# Interface mutations in a nanobody against a DUF6968 domain protein

## The site and the starting design

The most distinctive residue of this site is an arginine on a β-strand: long, positively charged, and an invitation to acidic partners. The target is the DUF6968 domain-containing protein from a Chromatiales bacterium, and the sequence shown may be one domain of it. The binder is a nanobody. Structures and outcomes alike were computed; every stated effect on binding rests on a calculated score for the interface, not on a measurement.

Target sequence: MDVPIAKSEIIYCSTDGEELATVIQVGQLRQQDEQRWACDVEIPGVERKRTIHGDDSLHALILAMGFLADRLEYLVTTGASVLSPDTREPAPISKIVPRL

Starting nanobody: QVQLQESGGGLVQAGGSLRLSCAASGSTLDIYLMGWYRQAPGKEREFVAGIYSFGATVYADSVKGRFTISRDNAKNTVYLQMNSLKPEDTAVYYCAVLGFDGADYYYSDEEAYDYWGQGTQVTVSS

The two are predicted to dock like this:
């Protein structure tokens, strides 16, 4: 992701106990055609770049935040952990990726 | 692998109501978006309504204010409440699912959906 509009540093702990210091990234809103906008999301080493589409720039952003929140919850539910980098304690996903 | 089973279709008079259900089974933890499409005879399949895993909803303009999509996560079931039905709503209604690992997409891009139900007939008489 070239120039994110937002980012948050995390420590991702996989189910096999490996730790990865990484960053949640949200990309710039861009219009792709008359009817849709795009917002990219990415977590290097955890989630490949995803292009989330919406009807306007706000809609694309809201859907992108929802994708991140629920994807991270899914990973945690299936056995991974997301830690705060400064305390190394688990952080609630809603505190990291609030919905707009 | 996700399996989809629609139910709730039937014959109803104009102005009436129906509630469609779509039960998902299999690998349902990966579902990001569940949607309803419909196809009238001789027409292309069109988007009706969708609901994201986080609860946001989207509707086609032709059904806004009349149809409501909802989700019961405990049952992995999506509902389409159809009120104020018109003869133009007559179609086969299909449930469709897109997973988190699917192609990058727009909610009304039918080619992006990974799994489809068999369809349920809705017939609205005048």
């Amino acid at each position: 992701m070239d120039v994110p509009i937002a980012k948050s540093e995390i420590i991702y702990c996989s189910t096999d106990g490996e730790e990865l210091a990484t960053v949640i990234q949200v990309g710039q809103l861009r219009q792709q055609d008359e009817q849709r906008w795009a917002c990219d999301v990415e977590i290097p080493g955890v989630e490949r770049k995803r292009t989330i589409h919406g009807d306007d720039s706000l809609h694309a952003l809201i859907l992108a935040m929802g994708f991140l929140a629920d994807r991270l919850e899914y990973l945690v539910t299936t056995g991974a952990s997301v830690l705060s980098p400064d305390t190394r304690e688990p952080a609630p996903i809603s505190k990291i990726v609030p919905r707009l | 692998q996700v399996q989809l089973q629609e139910s709730g279709g039937g014959l109803v008079q104009a102005g009436g109501s129906l509630r469609l259900s779509c039960a998902a089974s299999g690998s349902t933890l990966d579902i990001y978006l569940m949607g309803w499409y419909r196809q009238a005879p001789g027409k292309e399949r069109e988007f009706v309504a969708g609901i994201y895993s986080f609860g946001a909803t989207v509707y086609a303009d032709s059904v806004k204010g009349r149809f409501t999509i909802s989700r019961d996560n405990a049952k992995n079931t999506v509902y389409l409440q159809m009120n104020s039905l018109k003869p133009e709503d007559t179609a086969v209604y299909y449930c469709a699912v897109l997973g988190f690992d699917g192609a990058d997409y727009y909610y009304s891009d039918e080619e992006a959906y990974d799994y489809w139900g068999q369809g349920t007939q809705v017939t609205v008489s005048s």

Residues are numbered sequentially along each chain. The strand arginine is target Arg50, which the starting binder met with a salt bridge from Asp101 in CDR3. Nearby, target helices presented Leu63, Gly66, Phe67, Asp70 and Tyr74 to CDR1 and CDR2. At the other edge, Tyr106 and Tyr107 of CDR3 reached target Arg36, His53 and Asp55. In each round, mutations were made to the template, the highest-ranked design so far.

## CDR loops across the helices and strands

Round 1 combined Y32R in CDR1 with Y106N in CDR3. The double mutant ranked far lower than the template, which was kept. Tyr32 had packed on target Phe67, while Tyr106 had packed on Arg36, His53 and Gly54 and hydrogen-bonded to Asp55 and the backbone of Gln35. No reliable placement was predicted for either replacement. Both mutations removed an aromatic ring, a likely cost, but their shares cannot be separated.

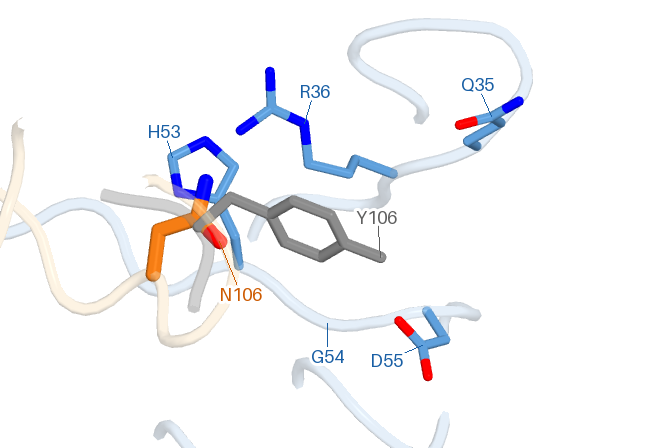
Close-up of Y106N, with the old side chain gray, the new one orange and target residues including Arg36, His53 and Asp55 blue. Here and below, any dashes link polar atoms that lie close in one sampled model; the text goes by what most predictions agree on, which may be fewer bonds.

Round 2 tested V58Y in CDR2. It came out behind the template in the prediction, and the template stayed. Val58 had only grazed target His59, and the pose of Tyr58 was too uncertain to interpret. The much larger side chain may have been hard to accommodate, though the contacts cannot confirm this.

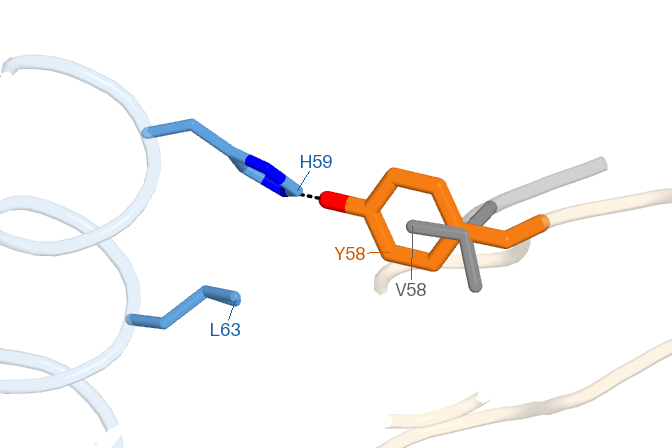
Close-up of V58Y, with target residues His59 and Leu63.

Round 3 joined D104Y to Y106D, both in CDR3. The pair ranked level with the template, which was not replaced. Asp104 had made slight contact with target His53; Tyr104 packed on it. Asp106 gave up the tyrosine's hydrogen bonds to Gln35 and Asp55 but formed a salt bridge with Arg36 and still packed on His53. Tyr105 gained backbone hydrogen bonds to Thr51 and His53, while Phe100 lost its own to Arg50. Gains and losses may have offset each other.

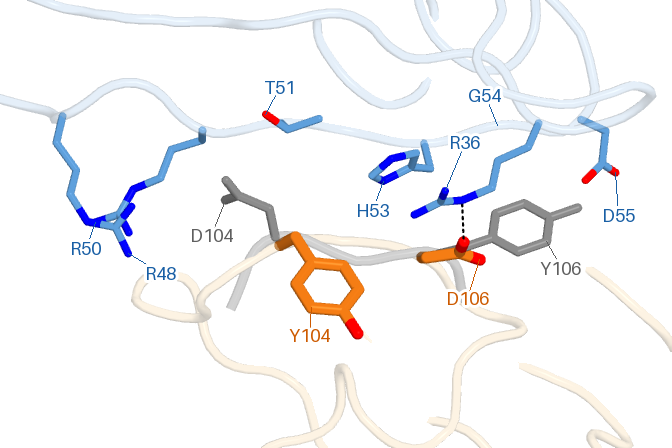
Close-up of Y106D and D104Y, with target residues including Arg36, Arg50, His53 and Asp55.

Round 4 tried L29V in CDR1. It, too, ranked about even with the template, which was retained. Leu29 had packed on target Tyr74, a contact the smaller valine did not hold. Elsewhere, Asp30 exchanged its hydrogen bond to Tyr74 for a salt bridge with Arg71, and Asp101 lost its salt bridge with Arg50. Ala103 and Asp104 gained contacts with Thr51 and His53, while Tyr106 lost its hydrogen bond to Asp55. This reshuffling may explain the even result.

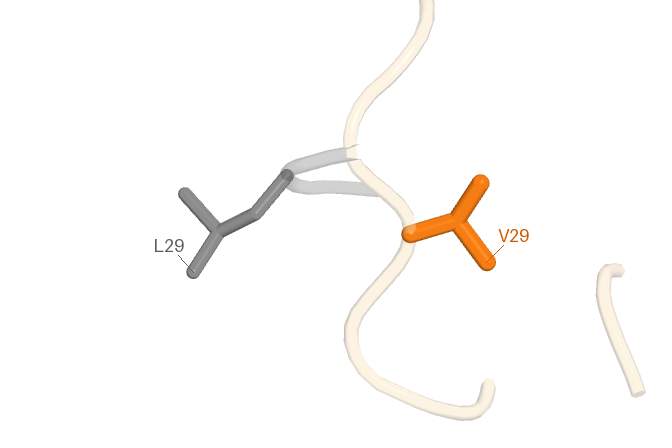
Close-up of L29V, the old binder laid onto the new pose, with no target residue close enough to be drawn.

## Tyr52 and the CDR3 loop

Round 5 introduced Y52D in CDR2. The variant fell far behind in the prediction, leaving the template unchanged. Tyr52 had packed on target Leu63; Asp52 had no dependable predicted pose. A small, charged side chain is probably a poor substitute for an aromatic one beside leucine.

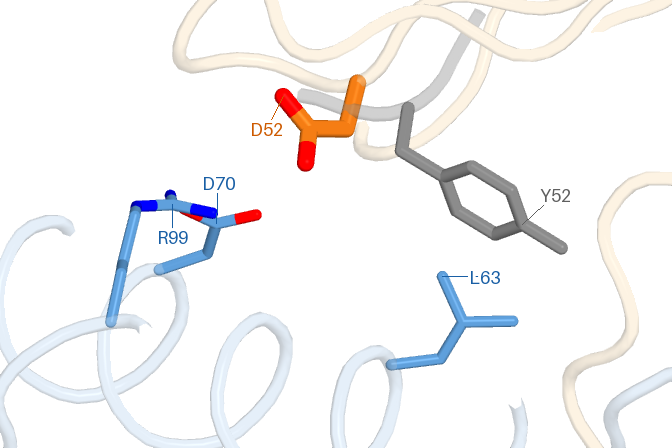
Close-up of Y52D, with target residues Leu63, Asp70 and Arg99.

Round 6 placed glycine at the same position, Y52G. Again the mutant ranked far lower, and the template stood. Glycine has no side chain to replace the tyrosine's packing on Leu63, and its modelled position was unreliable. Together with Y52D, this suggests that the loss of aromatic bulk mattered, whether or not a charge was added.

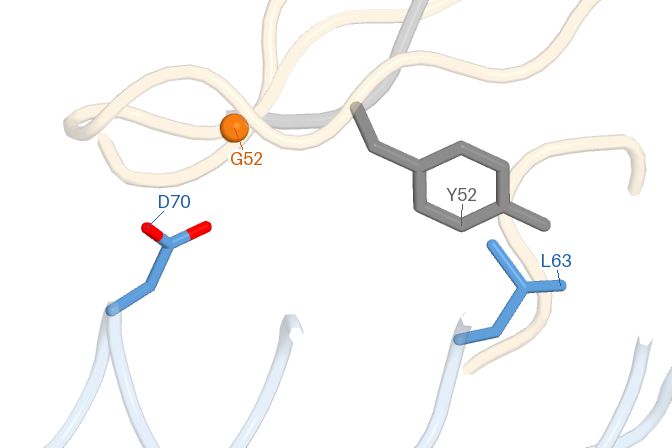
Close-up of Y52G, with target residues Leu63 and Asp70.

Round 7 coupled D30F in CDR1 with D104P in CDR3. The combination ranked lower than the template, which was kept. Asp30 had hydrogen-bonded to target Tyr74, and Asp104 had lightly touched His53. Neither new residue could be placed with certainty. Phenylalanine's side chain cannot form the lost hydrogen bond, a possible cost, but the round does not show which mutation did the harm.

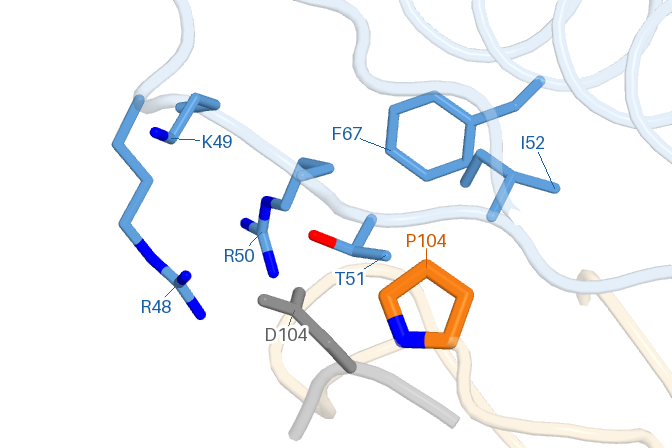
Close-up of D104P, with target residues including Arg48, Arg50, Thr51 and Phe67.

Round 8 examined Y106E in CDR3. This mutation came out behind, and the template was unchanged. The tyrosine's packing on Arg36, His53 and Gly54, and its hydrogen bonds to Asp55 and the Gln35 backbone, had no clear replacement, since the glutamate's pose was uncertain. Losing the aromatic ring may have hurt. Y106D had ranked level in round 3, but alongside D104Y, so the two results are not directly comparable.

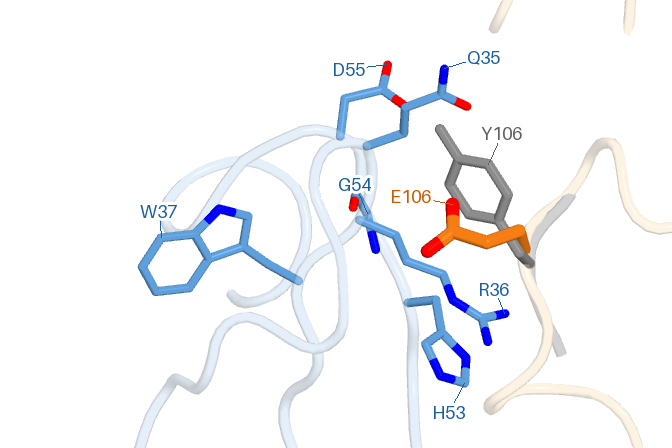
Close-up of Y106E, the variant laid onto the earlier design's pose, with target residues including Arg36, His53 and Asp55.

## The CDR2 tip over the helices

Round 9 paired F54Y with A56L, both in CDR2. The double mutant ranked higher and became the new template. Tyr54 kept the phenylalanine's packing on target Leu63, Gly66 and Asp70 and its backbone hydrogen bond to Asp70, and its side chain added one to the backbone of Leu63. Position 56 went from grazing Leu63 to packing on Ile62. In CDR3, Asp104 gained a salt bridge with Arg50 and a backbone hydrogen bond to His53, and Ala103 packed on Phe67; Asp30 and Gly102 each lost a hydrogen bond. Larger nonpolar contact from leucine may have helped, but this round alone could not assign the credit.

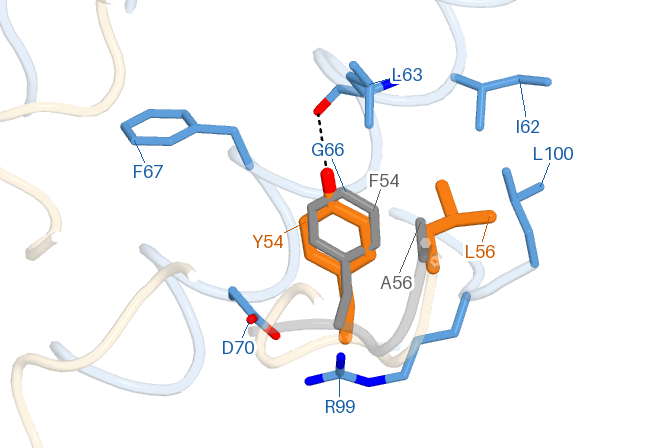
Close-up of F54Y and A56L, with target residues including Ile62, Leu63, Gly66 and Asp70.

Round 10 set L29Y in CDR1 beside Y54L in CDR2. The pair drew level with the template without displacing it. Tyr29 packed on target Tyr74, as leucine had. Leu54 lost both hydrogen bonds and the packing on Asp70 but kept Leu63 and Gly66 and added Ile62. Nonpolar packing may have balanced the lost polar contacts.

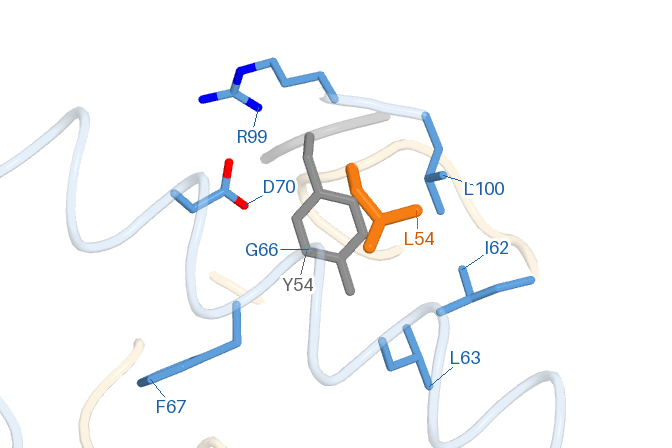
Close-up of Y54L, with target residues including Ile62, Leu63, Gly66 and Asp70.

Round 11 made Y54F, restoring the starting residue while Leu56 remained. It ranked higher and became the template. The only listed change was the loss of the side-chain hydrogen bond to the Leu63 backbone, so the contacts do not explain the gain; a less polar ring may simply suit this nonpolar surface better. The template now differed from the starting design only by A56L, which isolates that mutation as favorable in the prediction.

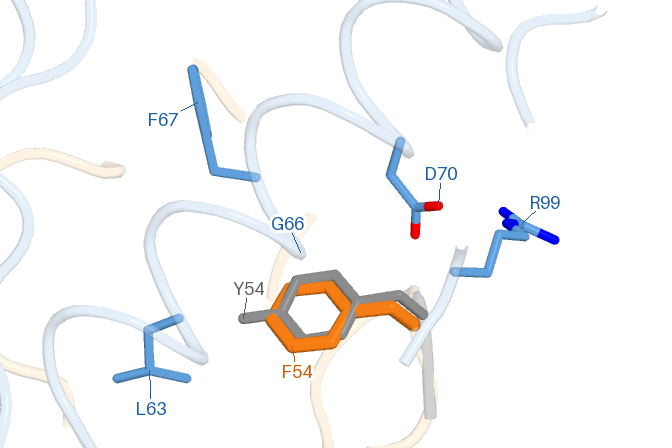
Close-up of Y54F, with target residues including Leu63, Gly66, Phe67 and Asp70.

Round 12 combined F54Y with Y106D. The result ranked far lower, and the template stayed. Tyr54 regained its hydrogen bond to the Leu63 backbone but lost the backbone one to Asp70. Asp106 paired with Arg36 and packed on His53, yet gave up Gly54 and the hydrogen bond to Asp55. Asp101 also lost its salt bridge with Arg50, and packing by Leu29 and Ala103 disappeared. The new charge pair probably did not make up for these losses; F54Y alone would merely have reversed round 11.

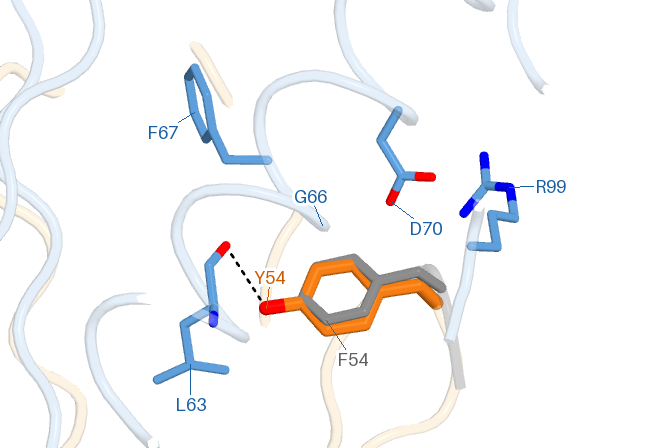
Close-up of F54Y, with target residues including Leu63, Gly66, Phe67 and Asp70.

## Positions 106, 32 and 54

Round 13 tested Y106P. The mutant came out behind the template, which was retained. Proline still packed on target Arg36 and His53 but lost Gly54 and the hydrogen bond to Asp55, and the salt bridge between binder Asp109 and Arg36 vanished. Proline's nonpolar side chain cannot replace the tyrosine's hydrogen bond, a likely part of the cost.

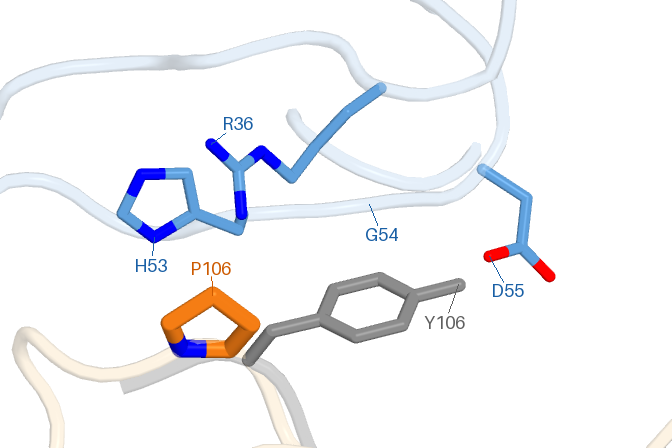
Close-up of Y106P, with target residues Arg36, His53, Gly54 and Asp55.

Round 14 joined Y32W to M34R, both in CDR1. The double mutant moved ahead in the prediction and became the template. Trp32 kept Phe67 and added Gly66, while position 34 had no steady target contact before or after. Asp30 now packed on Tyr74, and Phe54 exchanged packing on Asp70 for Ile62. The larger aromatic surface of tryptophan may have helped, but M34R was never tested separately.

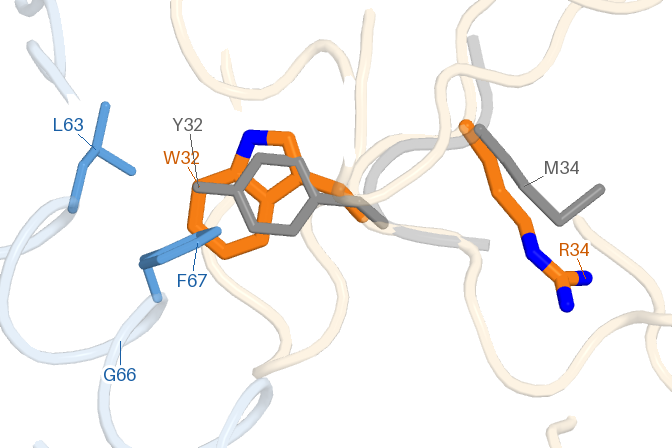
Close-up of Y32W and M34R, with target residues Leu63, Gly66 and Phe67.

Round 15 replaced the CDR2 phenylalanine through F54M. It ranked higher and was carried forward as the template. Met54 preserved the packing on target Ile62, Leu63 and Gly66 and the backbone hydrogen bond to Asp70; Tyr106 lost its packing on Gly54. Methionine's nonpolar character suits this patch, but the contacts do not show why it outranked phenylalanine.

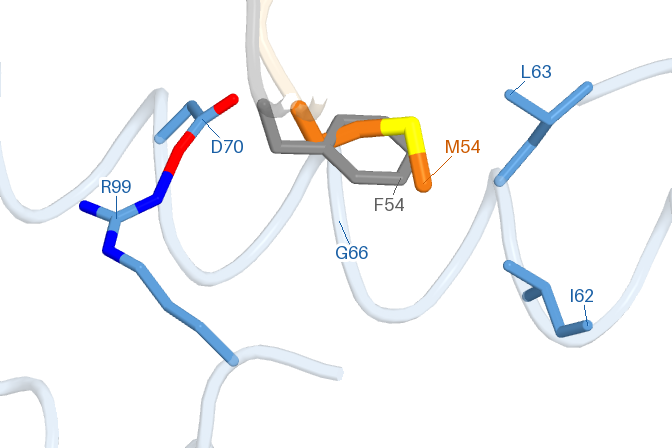
Close-up of F54M, with target residues including Ile62, Leu63, Gly66 and Asp70.

## Acidic and aromatic residues of CDR3

Round 16 examined Y107H. The mutation ranked lower, so the template stayed. His107 maintained the hydrogen bond to target Asp55 but not the tyrosine's packing on it, perhaps because its ring is smaller. A new hydrogen bond from Tyr106 to the Gln35 backbone did not rescue the ranking.

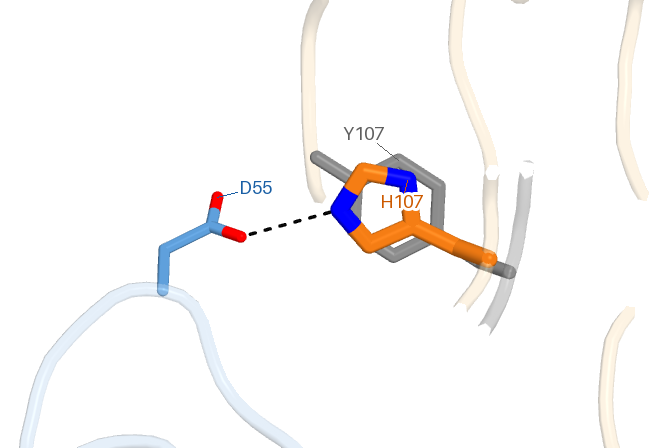
Close-up of Y107H, with target residue Asp55.

Round 17 combined D101V with D104Y. The pair ranked far below the template, which was unchanged. Asp101 and Asp104 had both formed salt bridges with Arg50, and Asp104 another with Arg48. Val101 only skimmed Arg50, and Tyr104 had no steady contact. Packing by Met54, Phe100 and Ala103 also thinned. Losing two negative charges beside arginines is a plausible cause. D104Y had ranked level in round 3, when Asp104 made no salt bridge.

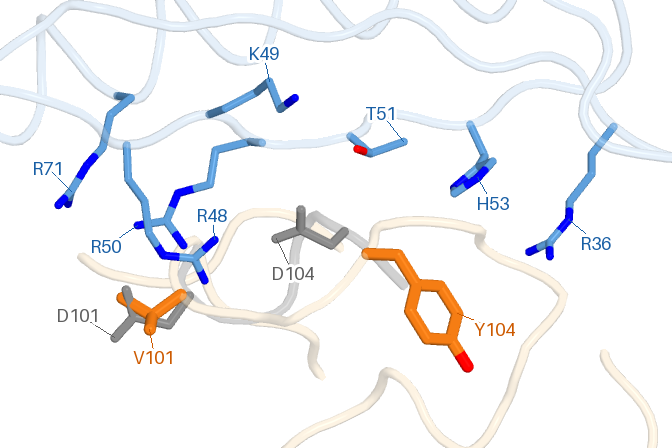
Close-up of D104Y and D101V, with target residues including Arg48, Arg50, Thr51 and His53.

Round 18 tried Y107R. It came out far behind, and the template was kept. Arg107 formed a salt bridge with target Asp55 but lost the tyrosine's packing and hydrogen bond. The opposite charge evidently did not compensate in the prediction, perhaps because the aromatic ring was gone.

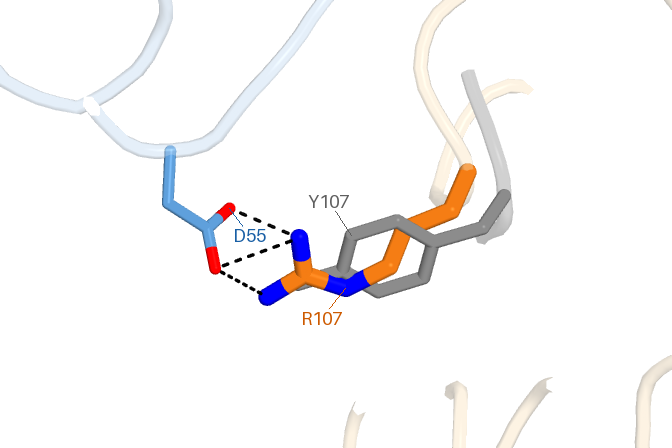
Close-up of Y107R, with target residue Asp55.

Round 19 paired D104E with D109S. The double mutant ranked far lower, and the template stood. Glu104 packed on Thr51 and hydrogen-bonded to His53, but the salt bridges with Arg48 and Arg50 were gone. Ser109, being uncharged, could not keep the one with Arg36. Trp32 shifted from Leu63 and Gly66 toward Ile52 and Asp70, and Ser53 lost its hydrogen bond to Asp70. Fewer charge pairs probably contributed, although the two mutations cannot be separated.

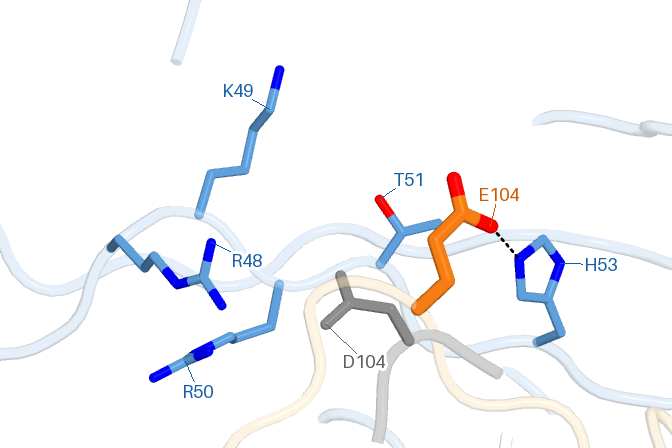
Close-up of D104E, with target residues including Arg48, Arg50, Thr51 and His53.

## The final complex

The overall best was the design from round 15, carrying Y32W/M34R/F54M/A56L. It ranked far higher than the starting nanobody in the prediction.

Final nanobody: QVQLQESGGGLVQAGGSLRLSCAASGSTLDIWLRGWYRQAPGKEREFVAGIYSMGLTVYADSVKGRFTISRDNAKNTVYLQMNSLKPEDTAVYYCAVLGFDGADYYYSDEEAYDYWGQGTQVTVSS

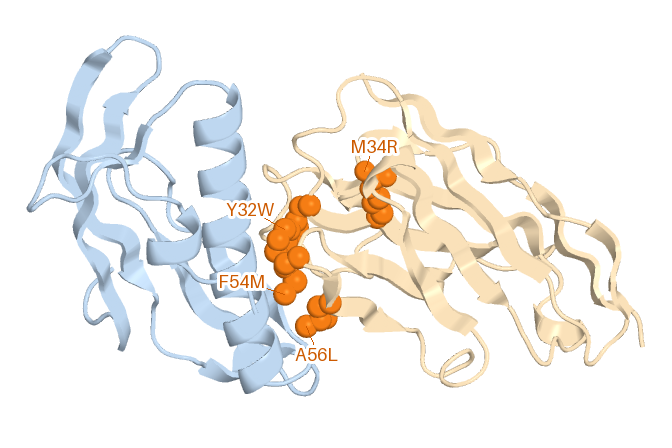
The whole final complex, with the target pale blue, the binder pale orange and the side chains that differ from the start as orange spheres.

## What this target wants from a binder

The predictions favor a nonpolar CDR2 surface against the target's helices. Leucine at 56 had the clearest support. At 54, methionine ranked above phenylalanine, and phenylalanine above tyrosine. An aromatic residue at 52 appeared important, since aspartate and glycine both ranked far lower. Tryptophan at 32 was favored only together with M34R. Valine at 58 was better left in place than enlarged to tyrosine.

Against Arg48 and Arg50, the predictions favor aspartates at 101 and 104, and against Arg36 an aspartate at 109; the evidence comes from paired mutations, so each one's share is uncertain. Tyrosine was favored at 107, where neither histidine nor arginine replaced it well. It was also the safest choice at 106, although aspartate ranked level there once, alongside D104Y. Position 29 seemed more tolerant. The changes to avoid are those that trade aromatic packing for a lone charge, or strip acidic side chains from the arginines.